Side-chain replacements in a minibinder against a Streptomyces dehydratase domain

The target was a FAS1-like dehydratase domain-containing protein from Streptomyces.

Target sequence: MAPDAAYTGRLFHSAEPYLATRTDIRAFAEAVRDPNPVYRDPAAARALGYADIIAPPTFVVTVAGMVTRTLLEDPGFGFDTTQAIHHSQRVVPRRPIVAGDQLSTTSVLERLERVGGYHRLTLRSEVRDEDGGDVCTVVTVVLGP

Starting binder: SNDKVYYLVNIIAEDGKAKMFIIEMDGDDKVYLYVPKEDADEEAVKAAAEEAKELHIEEYGDDKFEFEIIFQD

Computed backbone of the complex, before any changes:
């Protein structure tokens, strides 16, 4: 099974905005074991000038993943997600995600390479707020057969 | 001003379990690797640091930095 190189350069968009909730932010902070009160306590975040709690910088990978999964699971792409490994992700924040943000993502398969017995996929996601402002860039490397 | 770049790197430990590490690149030519104390497997931490170094060099061509490992309470 070989993923279809014709998918390189195609844009994939979120179907609807994602609302960043306090519940989702707190759950992520606990999962990554980051105890910083700005991720849990609105008063701590407001002391630093934010309107509400903020997400840990890497929270955005869950947001981008909602869209990159659409590409990876597309039957026409021909990629076996059951054997895939998310090798790494690079996160370039432009601003913190704040609870209440409505986020939209555009993702693209930037590069598809054959490396020995595996394929290496480079996926780029751009996350924007409801005003079209840049929030974060995420570049994800996935390995698979 | 947010000049930071973060790398999330998955390292497969000897028991077959993946451990995810978060590496923060600050604009000071230093790299901070934040590791919870309960995940302080020295070999996995070193592997994560090396992967982040390789990714950074591949992307930016910059090999003039050193990792500083910070264990979180």
């Amino acid at each position: 099974m070989a993923p279809d190189a014709a998918y390189t350069g195609r844009l994939f968009h979120s179907a609807e905005p994602y609302l960043a909730t306090r519940t989702d932010i707190r759950a992520f902070a606990e999962a990554v074991r980051d105890p910083n009160p700005v991720y849990r306590d609105p008063a701590a975040a407001r002391a630093l000038g934010y309107a509400d709690i903020i997400a840990p910088p890497t929270f955005v990978v869950t947001v981008a993943g909602m869209v990159t999964r659409t590409l990876l699971e597309d039957p026409g792409f021909g990629f076996d997600t059951t054997q895939a490994i998310h090798h790494s992700q690079r996160v370039v924040p432009r601003r913190p995600i704040v609870a209440g943000d409505q986020l939209s993502t555009t993702s693209v398969l930037e590069r598809l390479e054959r490396v020995g017995g595996y394929h290496r996929l480079t996926l780029r996601s751009e996350v924007r707020d409801e005003d079209g402002g840049d929030v974060c860039t995420v570049v994800t490397v996935v390995l698979g057969p | 001003s947010n000049d930071k770049v973060y790398y999330l790197v998955n390292i497969i430990a000897e028991d077959g379990k993946a451990k995810m590490f978060i590496i923060e690149m600050d604009g000071d030519d230093k790299v901070y690797l934040y590791v919870p104390k309960e995940d302080a497997d020295e070999e996995a931490v070193k592997a994560a640091a090396e992967e982040a170094k390789e990714l950074h060099i591949e992307e930016y061509g910059d090999d003039k930095f050193e990792f500083e490992i910070i264990f979180q309470d």

All structures and outcomes here came from a model's predictions, and none was measured experimentally.

1. The first candidate put tyrosine in place of the binder's Leu8, tyrosine in place of Glu38 and glutamine in place of Glu51. Leu8 had rested on target Thr58 and Val61, Glu38 had salt-bridged target Arg33, and Glu51 had hydrogen-bonded to target His87. Predicted binding was far weaker than for the starting design. No reliable pose emerged; perhaps tyrosine crowded leucine's site, or the salt bridge was missed.

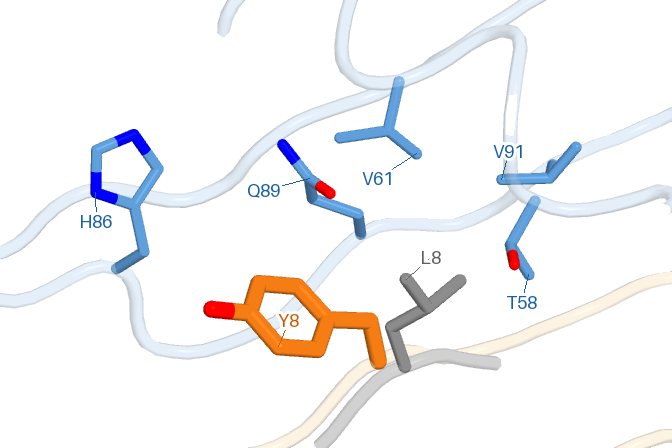
Tyrosine (orange) in place of Leu8 (gray), with target residues including Thr58 and Val61 (blue). Only one of the repeated predictions is pictured each time, with dashes for its possible hydrogen bonds; the discussion ignores those that don't recur across predictions.

2. Arginine went in place of Gln72 and asparagine in place of Asp73, neither of which had steadily contacted the target. This was predicted to improve binding greatly, and the candidate became the current lead. Arg72 hydrogen-bonded to the target's Val32 backbone, lay against its Arg33 and salt-bridged its Asp34, while Asn73 only grazed that Arg33. Binder Ile22 also gained contact with target Val32. Arginine's reach and charge probably suited this patch, though neither replacement was tested alone.

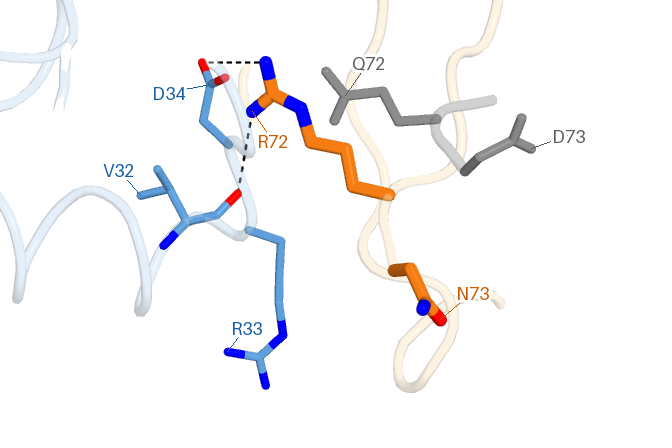
Arginine in place of Gln72 and asparagine in place of Asp73, with target Val32, Arg33 and Asp34.

3. Next came leucine in place of Tyr6, arginine in place of Asn10 and glutamate in place of Arg72. Tyr6 had nestled against target Pro57, Thr58 and Pro93, Asn10 had hydrogen-bonded to target His86 and His87, and Arg72 had paired with target Asp34. The candidate underperformed badly in silico. Its placement was uncertain, possibly because leucine could not cover the prolines as a flat ring could.

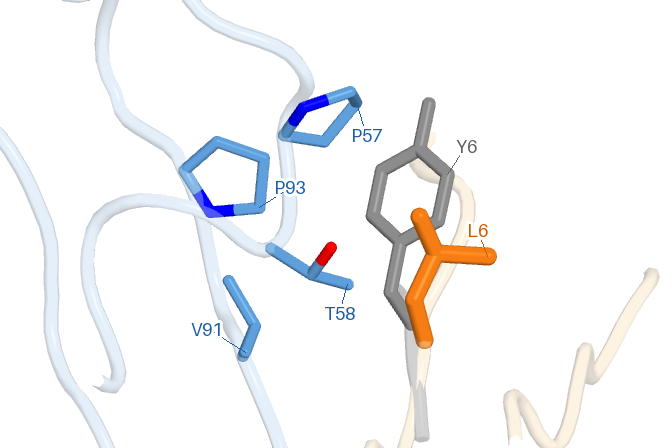
Leucine in place of Tyr6, with target Pro57, Thr58 and Pro93.

4. Isoleucine in place of Tyr6, histidine in place of Ile22 and tyrosine in place of Glu59 changed the partners of the target's prolines, Val32 and Arg90, respectively. By the model, binding was far less likely. No dependable pose formed, plausibly reflecting lost nonpolar contact and the loss of Glu59's salt bridge.

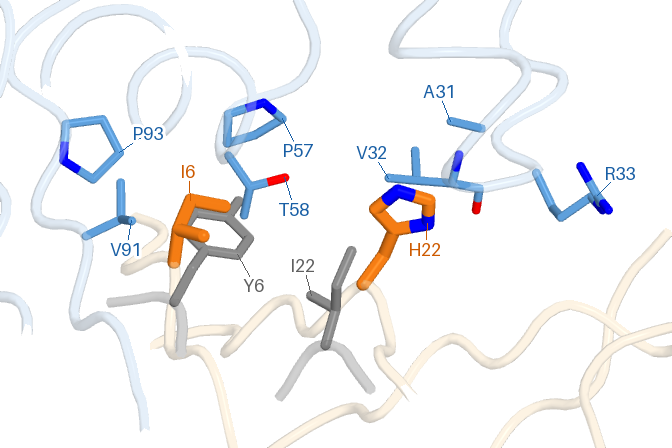
Isoleucine in place of Tyr6 and histidine in place of Ile22, overlaid on the earlier pose near target Val32 and Pro57.

5. Lysine in place of Glu38 and tyrosine in place of Arg72 altered the residues salt-bridging target Arg33 and Asp34. Predicted binding fell sharply. The complex was uncertain, but lysine may have repelled the target's Arg33.

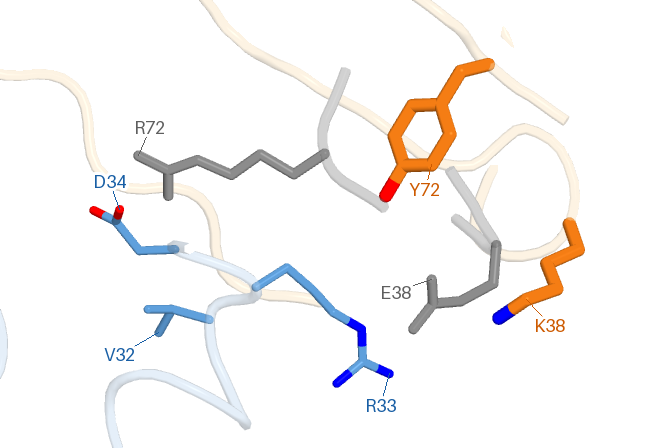
Lysine in place of Glu38 and tyrosine in place of Arg72, overlaid on the earlier pose near target Arg33 and Asp34.

6. This candidate carried leucine in place of Ile22, glutamine in place of Glu51 and glutamate in place of Arg72, which had touched target Val32, His87 (faintly) and the Val32 to Asp34 stretch, respectively. Predicted binding was about unchanged, and the current lead stayed. Leu22 brushed target Thr58, and the other two made no lasting contact. The contacts did not explain why losing Arg72 was tolerated here.

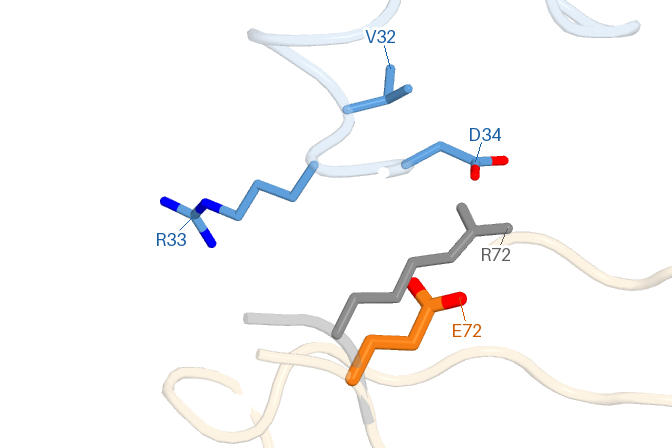
Glutamate in place of Arg72, with target Val32, Arg33 and Asp34.

7. Arginine went in place of Val5, which had leaned on target Arg90 and Val92, and lysine in place of Arg72, the partner of target Asp34. The pair was predicted to impair binding severely. The binder shifted, with Arg5 making no steady contact and Lys72 only skimming target Arg33. Positive charge alone apparently did not reproduce Arg72's contacts.

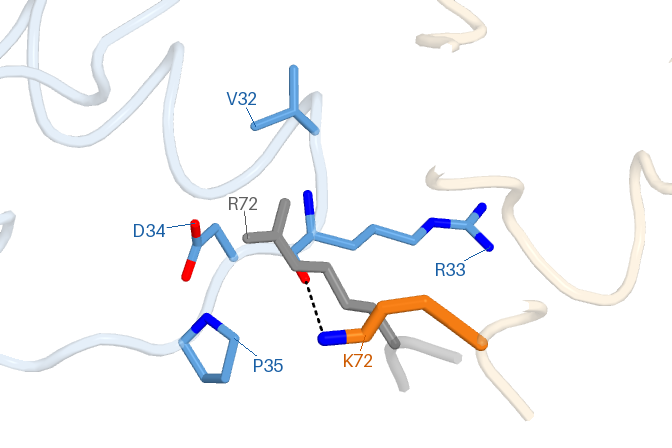
Lysine in place of Arg72, with target Val32 through Pro35.

8. Glutamate in place of Ile22 and lysine in place of Glu38 changed the neighbours of target Val32 and Arg33. The model rated binding much less likely and found no convincing pose. A charge beside valine and like charges facing each other could both have contributed.

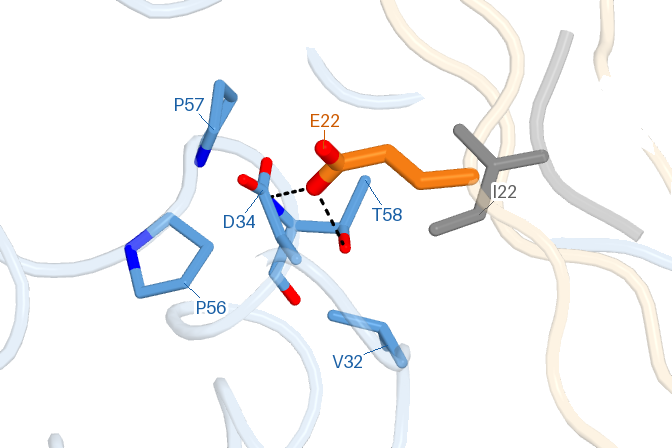
Glutamate in place of Ile22, with target Val32, Pro57 and Thr58.

9. Phenylalanine went in place of Tyr7, lysine in place of Pro36 and phenylalanine in place of Arg72. Tyr7 had hydrogen-bonded to target Arg90, and the others had contacted target Arg33. In silico, the candidate underperformed heavily. Its pose was unresolved; the missing hydroxyl and a lysine near the target's Arg33 were possible causes.

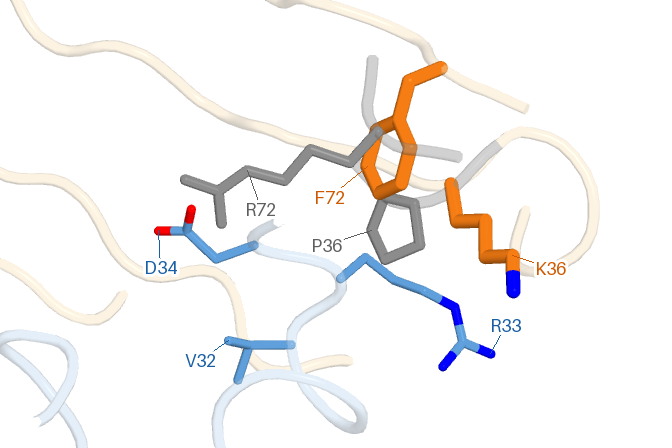
Phenylalanine in place of Arg72 and lysine in place of Pro36, overlaid on the earlier pose near target Arg33.

10. The replacements were phenylalanine in place of Lys4, methionine in place of Tyr6 and aspartate in place of Glu59. Lys4 had grazed target Val91 and Pro93, Tyr6 had covered the target's prolines, and Glu59 had salt-bridged its Arg90. Predicted binding was much weaker, with no trustworthy pose. Flexible methionine may have been a poor substitute for a ring.

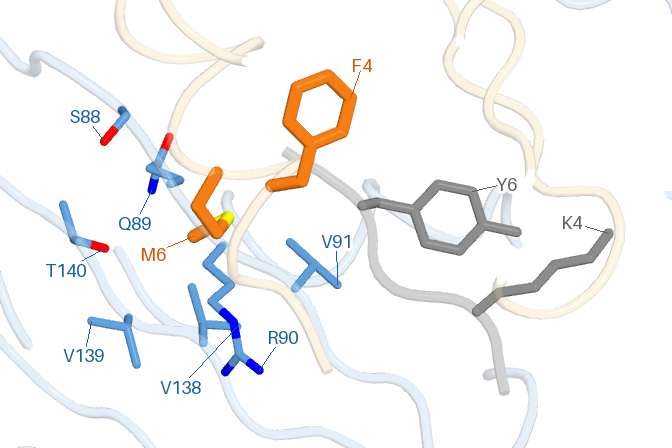
Methionine in place of Tyr6 and phenylalanine in place of Lys4, overlaid on the earlier pose with target Ser88 through Val91.

11. Glutamine in place of Lys4, histidine in place of Asn10 and alanine in place of Ile22 altered residues beside target Pro93, His86 and Val32, respectively. These were predicted to impair binding greatly. The binder moved, and all three new residues made only glancing contacts. Losing Asn10's hydrogen bonds may have loosened the pairing between binder and target strands.

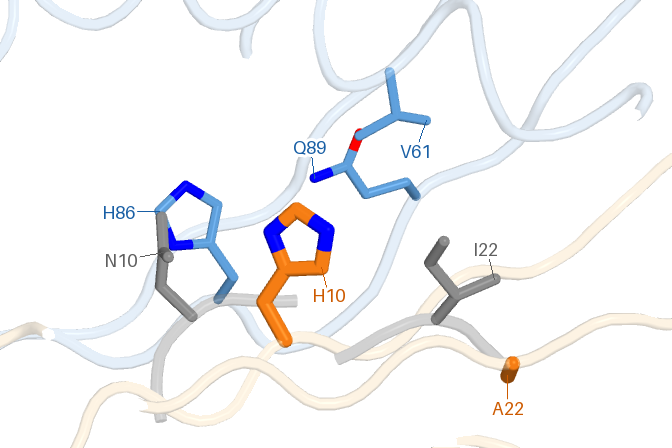
Histidine in place of Asn10 and alanine in place of Ile22, with target His86 and Gln89 and the old binder overlaid on the new pose.

12. Aspartate went in place of Pro36 and tyrosine in place of Arg72, both of which had lain against target Arg33. This candidate was far less likely to bind, by the model. Both new residues merely brushed that arginine, and binder Glu38 lost its salt bridge to it, suggesting a looser hold on the loop.

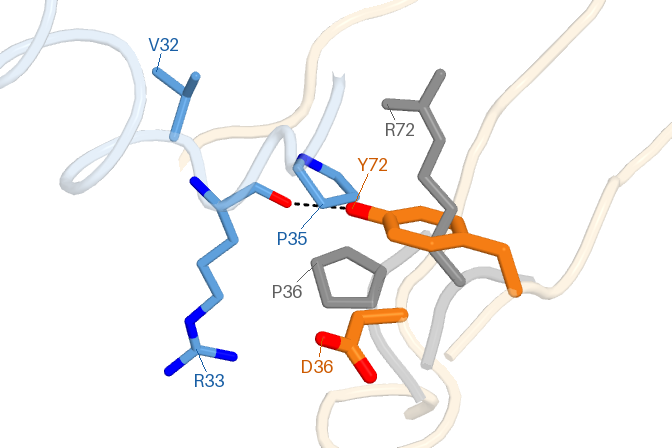
Tyrosine in place of Arg72 and aspartate in place of Pro36, with target Val32 and Arg33 and the old binder overlaid on the new pose.

13. Proline went in place of Ile12, leucine in place of Pro36 and asparagine in place of Asp39. Only Pro36 had steadily touched the target, at Arg33. Predicted binding was stronger, making this the current lead. Leu36 lay against both Val32 and Arg33 of the target, while Pro12 and Asn39 made no lasting contact. Broader nonpolar contact was a plausible reason, although leucine was not tested alone.

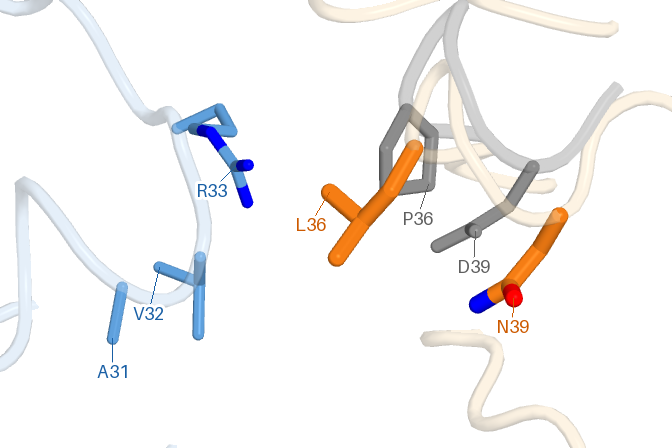
Leucine in place of Pro36 and asparagine in place of Asp39, with target Ala31, Val32 and Arg33.

14. Threonine in place of Val5, arginine in place of Tyr6 and valine in place of Ile22 changed residues resting on the target's Val92, prolines and Val32, respectively. The candidate greatly underperformed the current lead in silico. It could not be placed reliably, perhaps because polar side chains suited this largely nonpolar surface poorly.

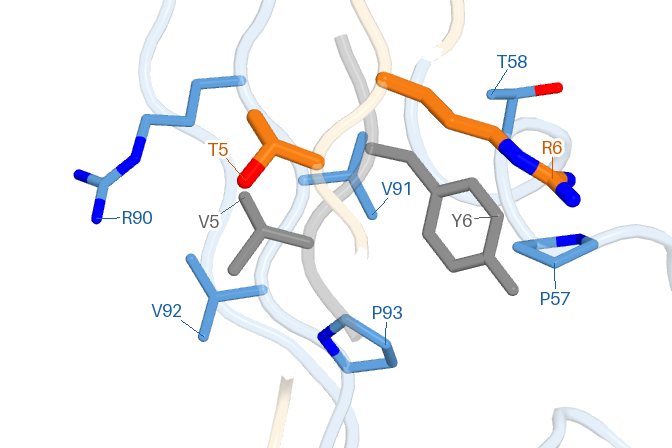
Arginine in place of Tyr6 and threonine in place of Val5, with target Pro57, Val92 and Pro93.

15. Leucine went in place of Ala18, methionine in place of Glu51 and serine in place of Asp62. Among the originals, only Glu51 had kept even a light contact, with target His87. Predicted binding held about level, and the replacements were not kept. Leu18 reached target Ile85 and Met51 settled against target His87, so extra contacts did not necessarily help.

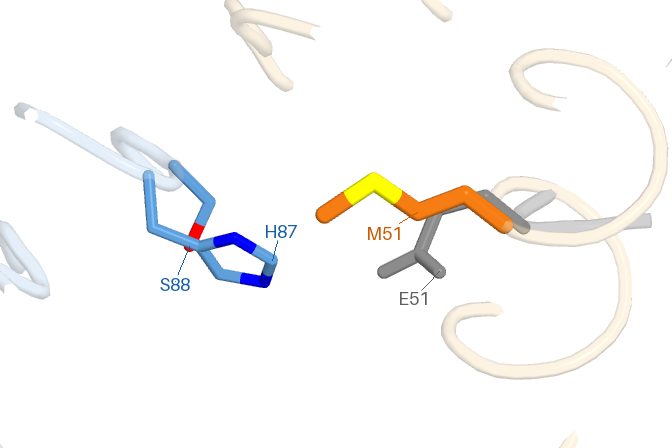
Methionine in place of Glu51, with target His87 and Ser88.

16. Isoleucine in place of Tyr6, phenylalanine in place of Ile22 and isoleucine in place of Leu36 reshaped the side chains covering the target's prolines, Val32 and Arg33. Modelled binding was far weaker. Ile6 kept its backbone hydrogen bond and reached target Pro57, but not Thr58 or Pro93. Phe22 met target Thr58 instead of Val32, and Ile36 scarcely reached target Arg33. Shape seemed to matter beyond hydrophobicity.

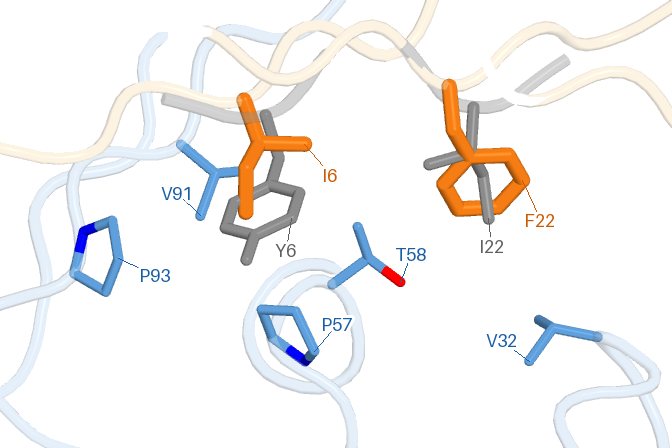
Isoleucine in place of Tyr6 and phenylalanine in place of Ile22, with target Val32, Pro57 and Thr58.

17. Serine in place of Glu38, leucine in place of Glu59 and asparagine in place of Arg72 changed the charged partners of target Arg33, Arg90 and Asp34. Binding became much less likely, by the model. No credible pose remained, probably because the salt bridges disappeared together.

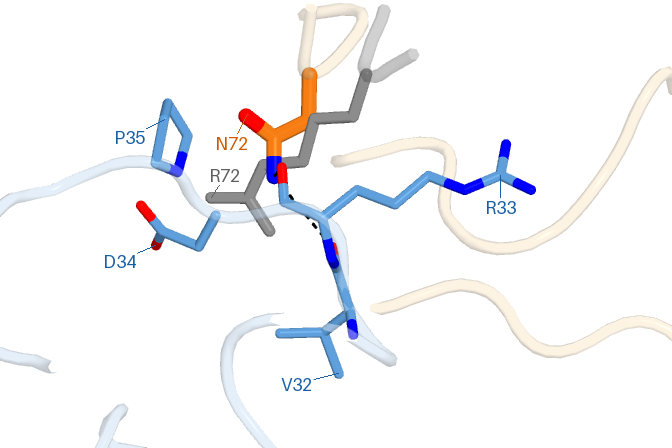
Asparagine in place of Arg72, with target Val32 through Pro35.

18. Phenylalanine went in place of both Met25 and Leu55, neither previously in steady contact with the target. This was predicted to impair binding. Phe55 leaned on target Arg90, while binder Tyr7 switched its hydrogen bond from that arginine to target Ser88. The new ring may have disturbed a useful arrangement.

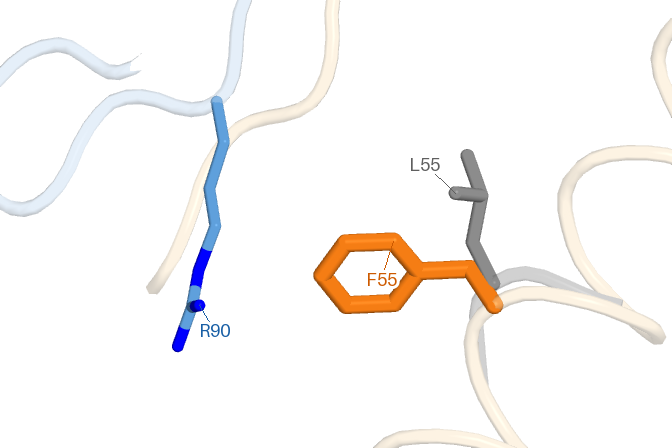
Phenylalanine in place of Leu55, with target Arg90.

19. Proline in place of Asn10, methionine in place of Glu51 and asparagine in place of Arg72 changed residues beside target His86, His87 and Asp34, respectively. Predicted binding was weaker. Pro10 touched both histidines without hydrogen bonding, and the other two made only faint contacts. Proline's lack of a backbone NH may have cost some strand pairing.

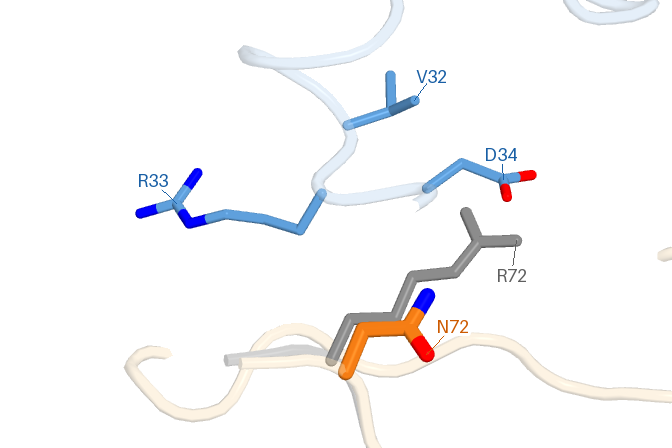
Asparagine in place of Arg72, with target Val32, Arg33 and Asp34.

The best design overall was candidate 13, which carried Pro12, Leu36, Asn39, Arg72 and Asn73. Its interface was confidently modelled, and its predicted binding was far stronger than the starting design's.

Final binder: SNDKVYYLVNIPAEDGKAKMFIIEMDGDDKVYLYVLKENADEEAVKAAAEEAKELHIEEYGDDKFEFEIIFRN

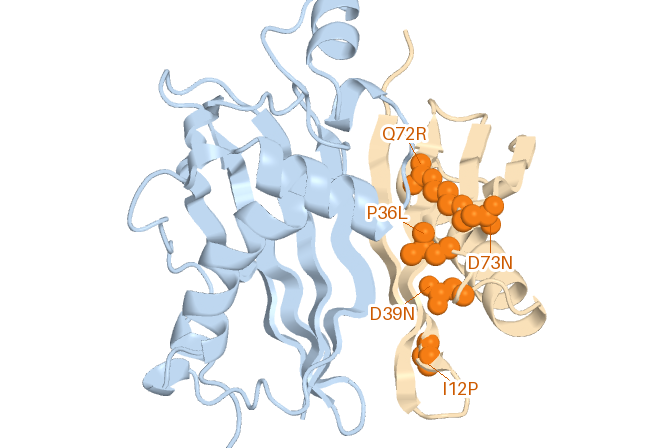
The final complex, with the target pale blue, the binder pale orange and side chains differing from the start as orange spheres.

The predictions favored a binder strand whose backbone paired with target Val91, Gln89 and His87 through Tyr6, Leu8 and Asn10. That strand offered a small nonpolar side chain at 5, tyrosine at 6 over the target's prolines, leucine at 8 and a hydrogen-bonding amide at 10. Aliphatic binder residues at 22 and 36 covered target Val32. Around these, binder Glu38 met target Arg33, binder Tyr7 and Glu59 met target Arg90, and binder Arg72 met target Asp34, although one candidate lost that pair without a predicted penalty.

The predictions disfavored candidates that removed the ring at binder position 6, put charge at 5, 22 or 36, replaced Asn10, or gave up glutamate at 38 or 59. Because every candidate combined replacements, each of these single-position preferences remained an inference.